# Fitting a helical minibinder to GreA

Let's begin with a methionine. It sits on the surface of our target, the transcription elongation factor GreA from candidate-phyla bacteria, where the opening loop and second helix of a 93-residue minibinder gather around it.

The target: MKEKILLTKEKKVALELELKNLIEVKKPEISAALALARQNDLSDDTDDLSIMLVDKELIEDRIKELKELLANSKVIDKKSCNPNFVGVGTEIKVEFNGKKQDLKLVTTLESDPMKGYISEGSPLGKALLKAQVGKTVSYKVKEKKFEYKILEIC

The starting binder: QKNYPFLDKEKFEELLYMVLDEAMGVKSKLLFKEMIYSVILISEVYYEQGQISRMKLYKIKKKLLEFKNTVDYDDKDVLDQFEEKIKKILEIV

Co-folded model of the target and the binder:
């Protein structure tokens, strides 16, 4: 038996909403657009048809993947923040290339780089764990090196 | 609501490499597919902000969809292959 994928309640609700939107809105919209394009012989515009077909496949794949994720997930509780060091659930302010940004250390499925959510299992997450204010954390992804200075914890 | 920060090219590249970094810590095929999907989502935001054309977004989506459906997830080189796709995407933008 495989272990369940661990989620916060907030992430599980977000995934359920995404799945609902894909099933109830996105899939019907792309299917109707494709049916209309084919029915009207608009297939001579190969760019539009090609874009719609890729988007349809992405939507269908995402639905299947979300159903599998949710079926194999377990809700966990998060710990509150400790201002002395970075741990899972910790929000931190860092500096990268002179610009300030917010990161949060999270579980693997909660990873969302657009939100600054970095998983504890990643090289960056591992480098951030137990770090303190003032530390410069560096990590390498292949040959690219990135450096973050921790400005604030919590 | 879509309150994403503005993505210049440097930030776009940073995010794609953050996804690659996350993929290095992933233990399952399903979670690796989540990482590929994250690059698609970041690219969609980049498009919505006017940073790339509709055709560039399509090329990125097609490349990543093809990768997601054809790669051998048990290949020891899967992360190198993912980085290769990321480098190609960065050339497109």
């Amino acid at each position: 038996m495989k272990e369940k994928i661990l989620l916060t309640k907030e992430k599980k609700v977000a995934l359920e909403l995404e799945l609902k939107n894909l099933i109830e809105v996105k899939k019907p919209e792309i299917s109707a657009a494709l049916a209309l394009a084919r029915q009207n012989d608009l297939s001579d515009d190969t760019d539009d048809l090609s874009i719609m077909l890729v988007d349809k496949e992405l939507i269908e794949d995402r639905i299947k993947e979300l159903k599998e994720l949710l079926a194999n997930s377990k809700v966990i509780d998060k710990k509150s923040c400790n201002p002395n060091f970075v741990g899972v659930g910790t929000e931190i302010k860092v500096e990268f290339n002179g610009k300030k940004q917010d990161l949060k250390l999270v579980t693997t499925l909660e990873s969302d780089p657009m939100k600054g959510y970095i998983s504890e299992g990643s090289p960056l997450g591992k480098a951030l764990l137990k770090a303190q204010v003032g530390k410069t954390v560096s990590y390498k992804v292949k040959e690219k090196k990135f450096e973050y200075k921790i400005l604030e914890i919590c | 609501q879509k309150n994403y920060p503005f993505l210049d090219k440097e930030k776009f590249e940073e995010l794609l490499y953050m996804v690659l970094d996350e993929a290095m810590g992933v233990k399952s095929k399903l979670l690796f597919k989540e990482m590929i999907y994250s690059v698609i989502l970041i690219s969609e935001v980049y498009y919505e902000q006017g940073q790339i054309s509709r055709m560039k977004l399509y090329k990125i989506k097609k490349k990543l969809l093809e990768f997601k459906n054809t790669v051998d997830y048990d290949d020891k080189d899967v992360l190198d292959q993912f980085e290769e796709k990321i480098k190609k995407i960065l050339e497109i933008v």

That methionine is GreA's M114. Every structure and binding outcome here is a computational estimate, with nothing measured. Each mutant is built on the running best; edited positions are the binder's, and the residues they touch are GreA's.

## Along GreA's acidic helix

Our first mutant changes L to V at position 30, in helix 2, where leucine rests against E65, E68 and L69. The edit is predicted to be tolerated, and the running best stays. Valine keeps L69 and trades the glutamates for I5, plausibly an even exchange.

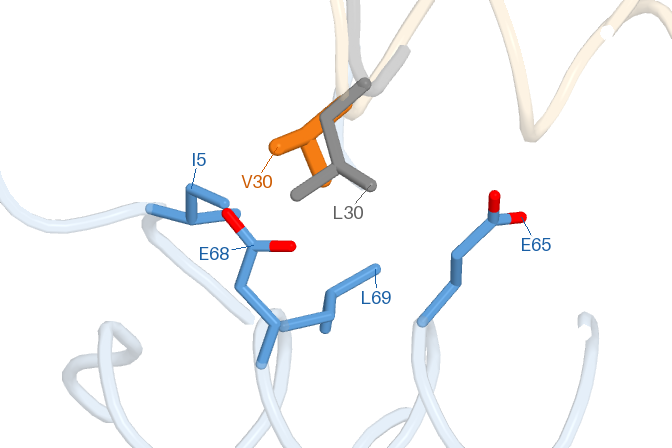
L to V at position 30, with the old side chain gray, the new orange, and GreA's I5, E65, E68 and L69 blue. These views use one predicted model apiece and draw its polar contacts as dashes; the discussion ignores those that don't recur across predictions.

Next comes K to L at position 61, in helix 3, where lysine forms a salt bridge with D55 and lies against L58. This is a far poorer predicted binder, and we leave it behind. Its placement on GreA is uncertain, so contacts cannot tell us why.

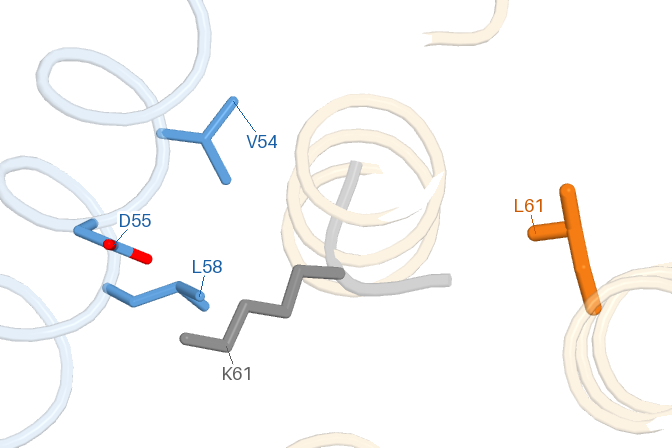
K to L at position 61, overlaid on the earlier pose beside GreA's V54, D55 and L58.

Now combine that edit with Y to V at position 37, L to I at 65 and E to L at 83. The tyrosine touches R62, the leucine V54, E57 and L58, and the glutamate K142. The set is predicted to be severely damaging. Again no reliable placement emerges, and leucine at 61 could account for that alone.

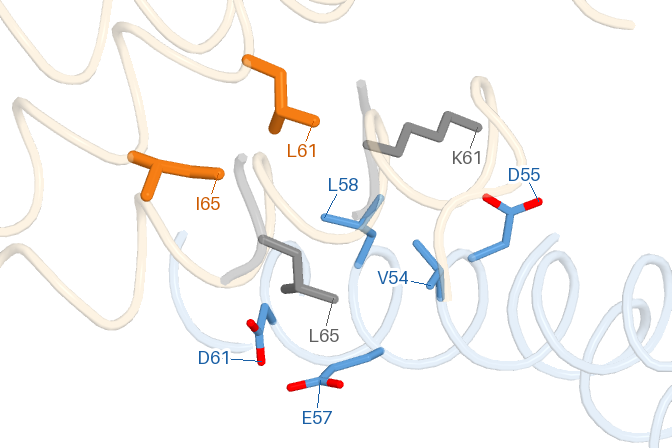
L to I at position 65 and K to L at 61, overlaid on the earlier pose near GreA's V54, D55 and L58.

What about Y to H at position 37, replacing the helix 2 ring that leans on R62? This is expected to enhance affinity and becomes the running best. Histidine stays against R62 and adds a hydrogen bond, while binder K68 settles against GreA's D61. The smaller, polar ring may suit the arginine better.

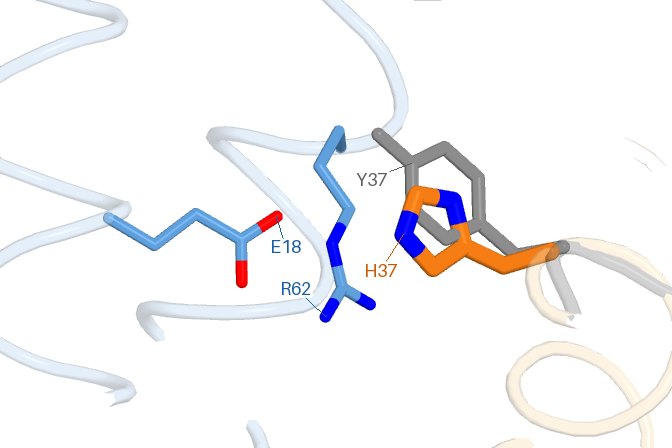
Y to H at position 37, with GreA's E18 and R62.

Carrying that histidine forward, we take K to H at position 68, where the helix 3 lysine forms salt bridges with D61 and E65. We get a poorer predicted binder. Histidine hardly reaches either carboxylate, and being shorter and mostly neutral, probably cannot replace those charge pairs.

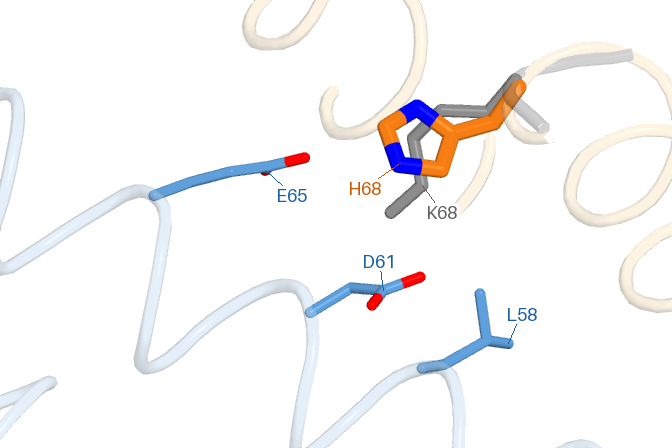
K to H at position 68, with GreA's L58, D61 and E65.

## Around the methionine and the rim

This mutant has L to F at position 15, E to F at 22, Y to S at 58 and K to R at 68. In helix 1, the leucine touches P113 and M114, and the glutamate hydrogen-bonds to S111, S119 and S122. The tyrosine covers S50, I51 and V54, and the lysine pairs with D61 and E65. Together the edits are expected to reduce affinity. Positions 15 and 68 keep their partners, so suspicion falls on the hydrogen bonds lost at 22 and on the serine, which reaches only I51.

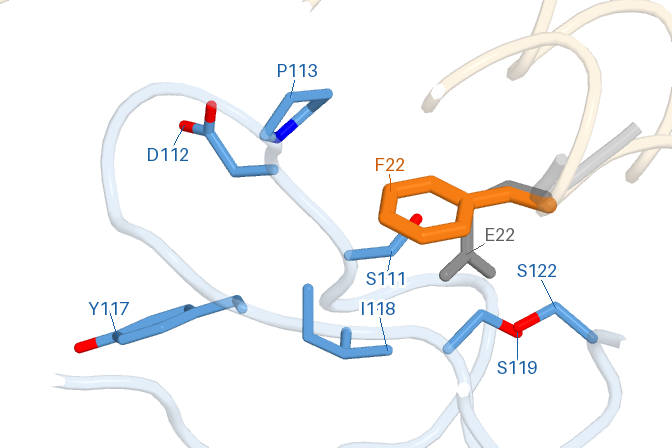
E to F at position 22, with GreA's S111, P113, I118, S119 and S122.

Consider E to Y at position 13, I to E at 40, D to E at 80 and E to Y at 83. Beforehand, position 13 pairs with K144, 40 touches L58, and the others meet K142 from helix 4. The combination is predicted to be damaging. The K142 contacts survive and tyrosine 83 hydrogen-bonds to E143, but the K144 bridge disappears and a charge now lies against hydrophobic L58. Either could be the cost.

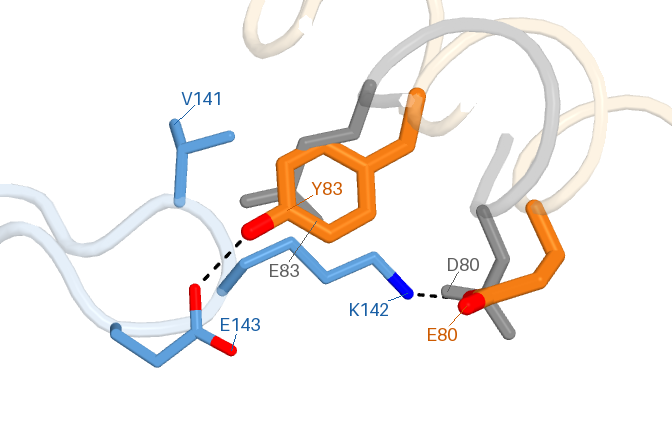
E to Y at position 83 and D to E at 80, with GreA's V141, K142 and E143.

Now take E to Y at position 10, L to Y at 15, K to E at 61 and K to R at 87. The original residues contact, respectively, N97; P113 and M114; D55 and L58; and E143. Predicted affinity is about unchanged, so the running best stands. Tyrosine 10 gains F96 and Q101, perhaps offsetting like charges at 61 and 87. Notice that the D55 bridge is gone here too, so its loss alone probably doesn't explain the leucine result.

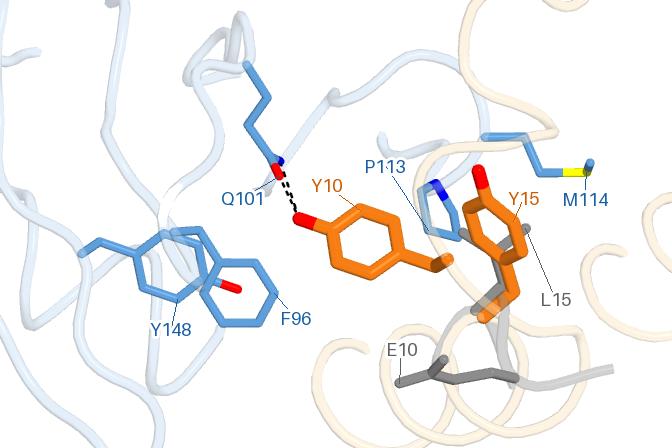
E to Y at position 10 and L to Y at 15 near GreA's F96, Q101, P113 and M114, with the old binder overlaid on the new pose.

Back in helix 2, K to Y at position 33 replaces a lysine lying against E65. The mutant is a poorer predicted binder. Tyrosine touches the same residue, so the contacts leave this unexplained, though losing positive charge beside an acidic helix may matter.

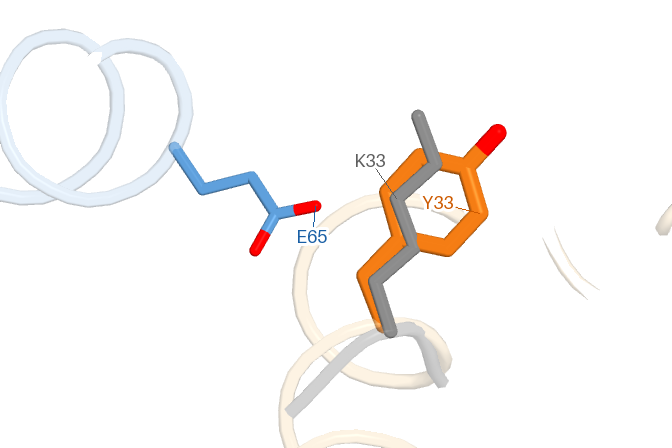
K to Y at position 33, with GreA's E65.

In the opening loop, Y to V at position 4 removes a ring resting on M114. This is predicted to be tolerated, though it isn't carried forward. Valine only grazes the methionine, suggesting that this particular contact contributes little.

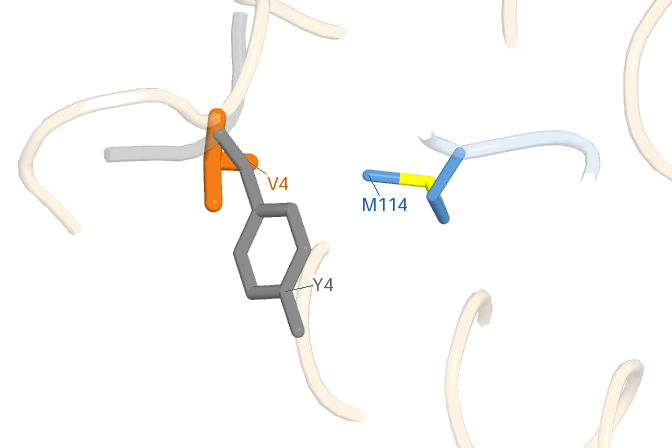
Y to V at position 4, with GreA's M114.

## Across the binder's helical faces

Here we have E to S at position 34, R to K at 54, M to K at 55 and L to I at 65. The glutamate bridges to R62 and the arginine to D48; the methionine touches D47, and the leucine V54, E57 and L58. Affinity is expected to fall sharply. Both bridges vanish and isoleucine loses V54, which together seem to outweigh a new bridge from lysine 55 to D47.

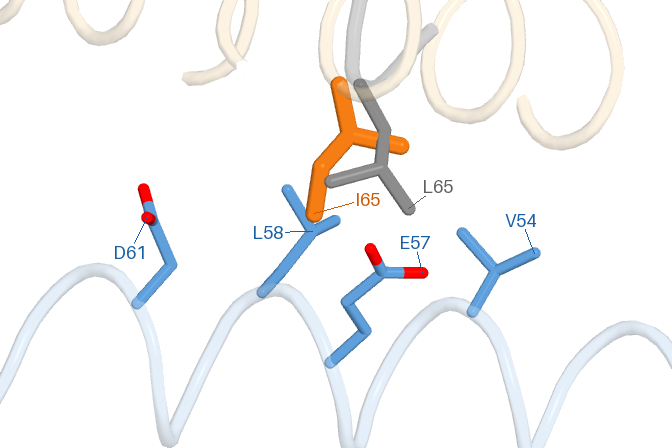
L to I at position 65, with GreA's V54, E57, L58 and D61.

Another mutant brings L to M at position 7, G to L at 25, L to W at 31 and K to R at 33. The leucines touch M114 and I5 respectively, the glycine skims G121 and S122, and the lysine meets E65. It is a far poorer predicted binder. Methionine lets go of M114, arginine bridges to D61 and E65, and the new leucine and tryptophan both reach T108. Their bulk may displace helix 1, which loses contacts with P113, I118 and S122.

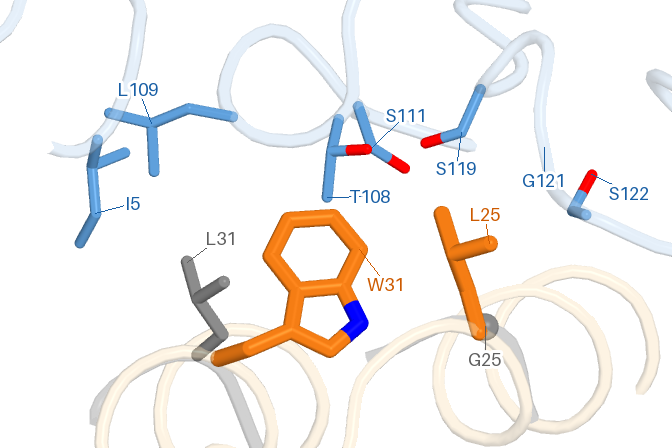
L to W at position 31 and G to L at 25, with GreA's T108, L109, S111 and G121.

Then come E to Q at position 14, Y to T at 58, L to S at 65 and L to R at 79. The glutamate hydrogen-bonds to Q101 and Y148, positions 58 and 65 flank V54, and leucine 79 brushes K142. These edits are expected to reduce affinity greatly. Glutamine loses Q101, threonine loses S50, serine retains only L58, and arginine finds no lasting partner. Thinner packing along helix 3 is a plausible cause, although no edit is isolated.

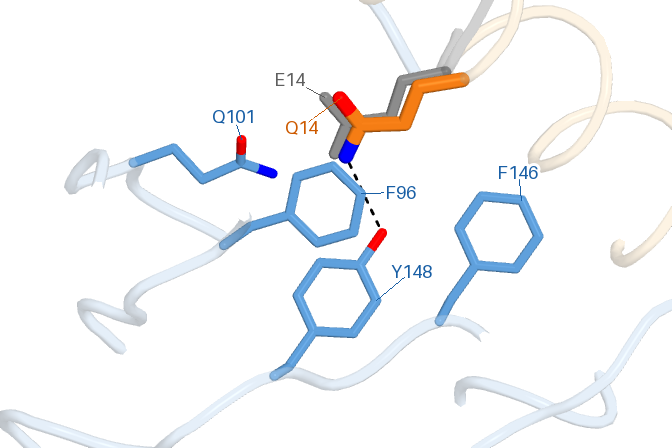
E to Q at position 14, with GreA's F96, Q101 and Y148.

Try L to E at position 15, E to D at 22, V to F at 26 and H to F at 37. The leucine touches P113 and M114, the glutamate bonds to the serines, the loop valine grazes T108, and the histidine bonds to R62. The set is predicted to be tolerated, leaving the running best in place. Position 15 loses P113, but aspartate still hydrogen-bonds to S111 and the S119 backbone. The phenylalanines add packing on T108, D61 and E65, perhaps compensating for the lost R62 hydrogen bond.

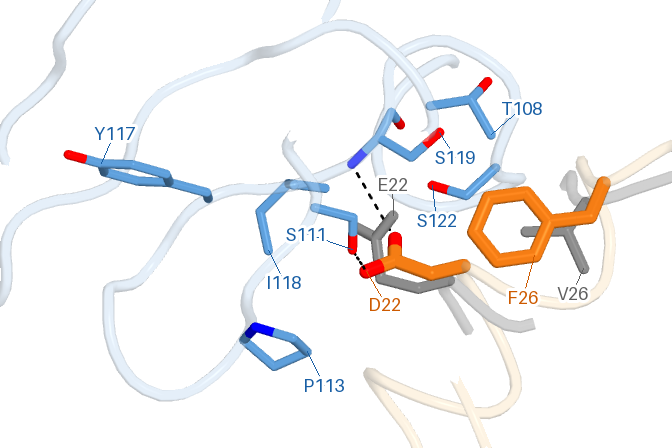
E to D at position 22 and V to F at 26, with GreA's T108, S111 and S119.

Now consider D to E at position 21, M to E at 24, L to V at 41 and V to E at 45. In helix 1, the aspartate hydrogen-bonds to S122 and the L124 backbone, and the methionine touches P123. In helix 2, the leucine has no consistent partner and the valine touches M114. This is a better predicted binder and becomes the running best. Glutamate 21 hydrogen-bonds to Y139 instead, positions 24 and 45 keep their partners, and valine 41 just reaches M114. The longer reach at 21 may help, but the credit belongs to the set.

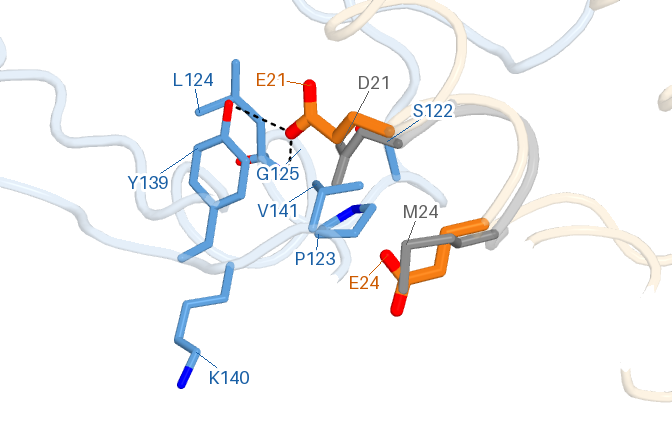
D to E at position 21 and M to E at 24, with GreA's S122, P123, L124 and Y139.

## What GreA asks of a binder

That mutant is our overall best, and a far better predicted binder than the start. It carries Y to H at position 37 plus the edits at 21, 24, 41 and 45.

Its sequence: QKNYPFLDKEKFEELLYMVLEEAEGVKSKLLFKEMIHSVIVISEEYYEQGQISRMKLYKIKKKLLEFKNTVDYDDKDVLDQFEEKIKKILEIV

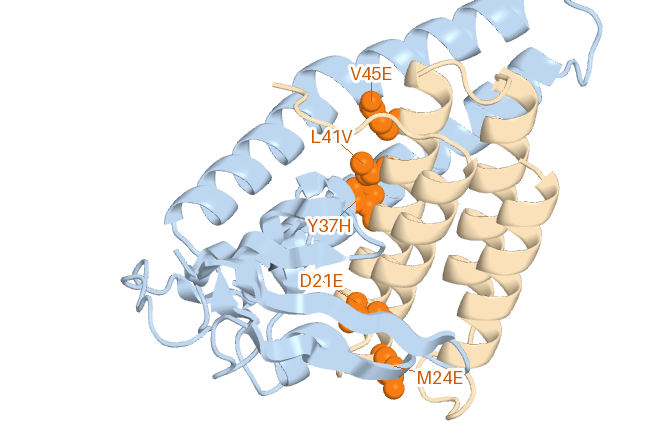
The final complex, with GreA pale blue, the binder pale orange, and side chains that differ from the start as orange spheres.

Along GreA's acidic helix, the predictions favor lysines at binder positions 33 and 68, and histidine at 37 against GreA's R62. Position 61 appears to want a long, polar side chain. Combined edits suggest, less firmly, keeping tyrosine at 58 and leucine at 65 over the hydrophobic stretch, along with the salt bridges from glutamate 34 and arginine 54.

For helix 1, they favor a carboxylate at 22 facing GreA's serines. Glutamates at 21 and 24 are predicted to be advantageous in company with valine 41 and glutamate 45. The surroundings of GreA's M114, where we began, seem fairly permissive.

The predictions argue against leucine at 61, tyrosine at 33 and histidine at 68. More tentatively, avoid adding bulk at 25 and 31 together, or trimming the side chains that helix 3 lays across the target.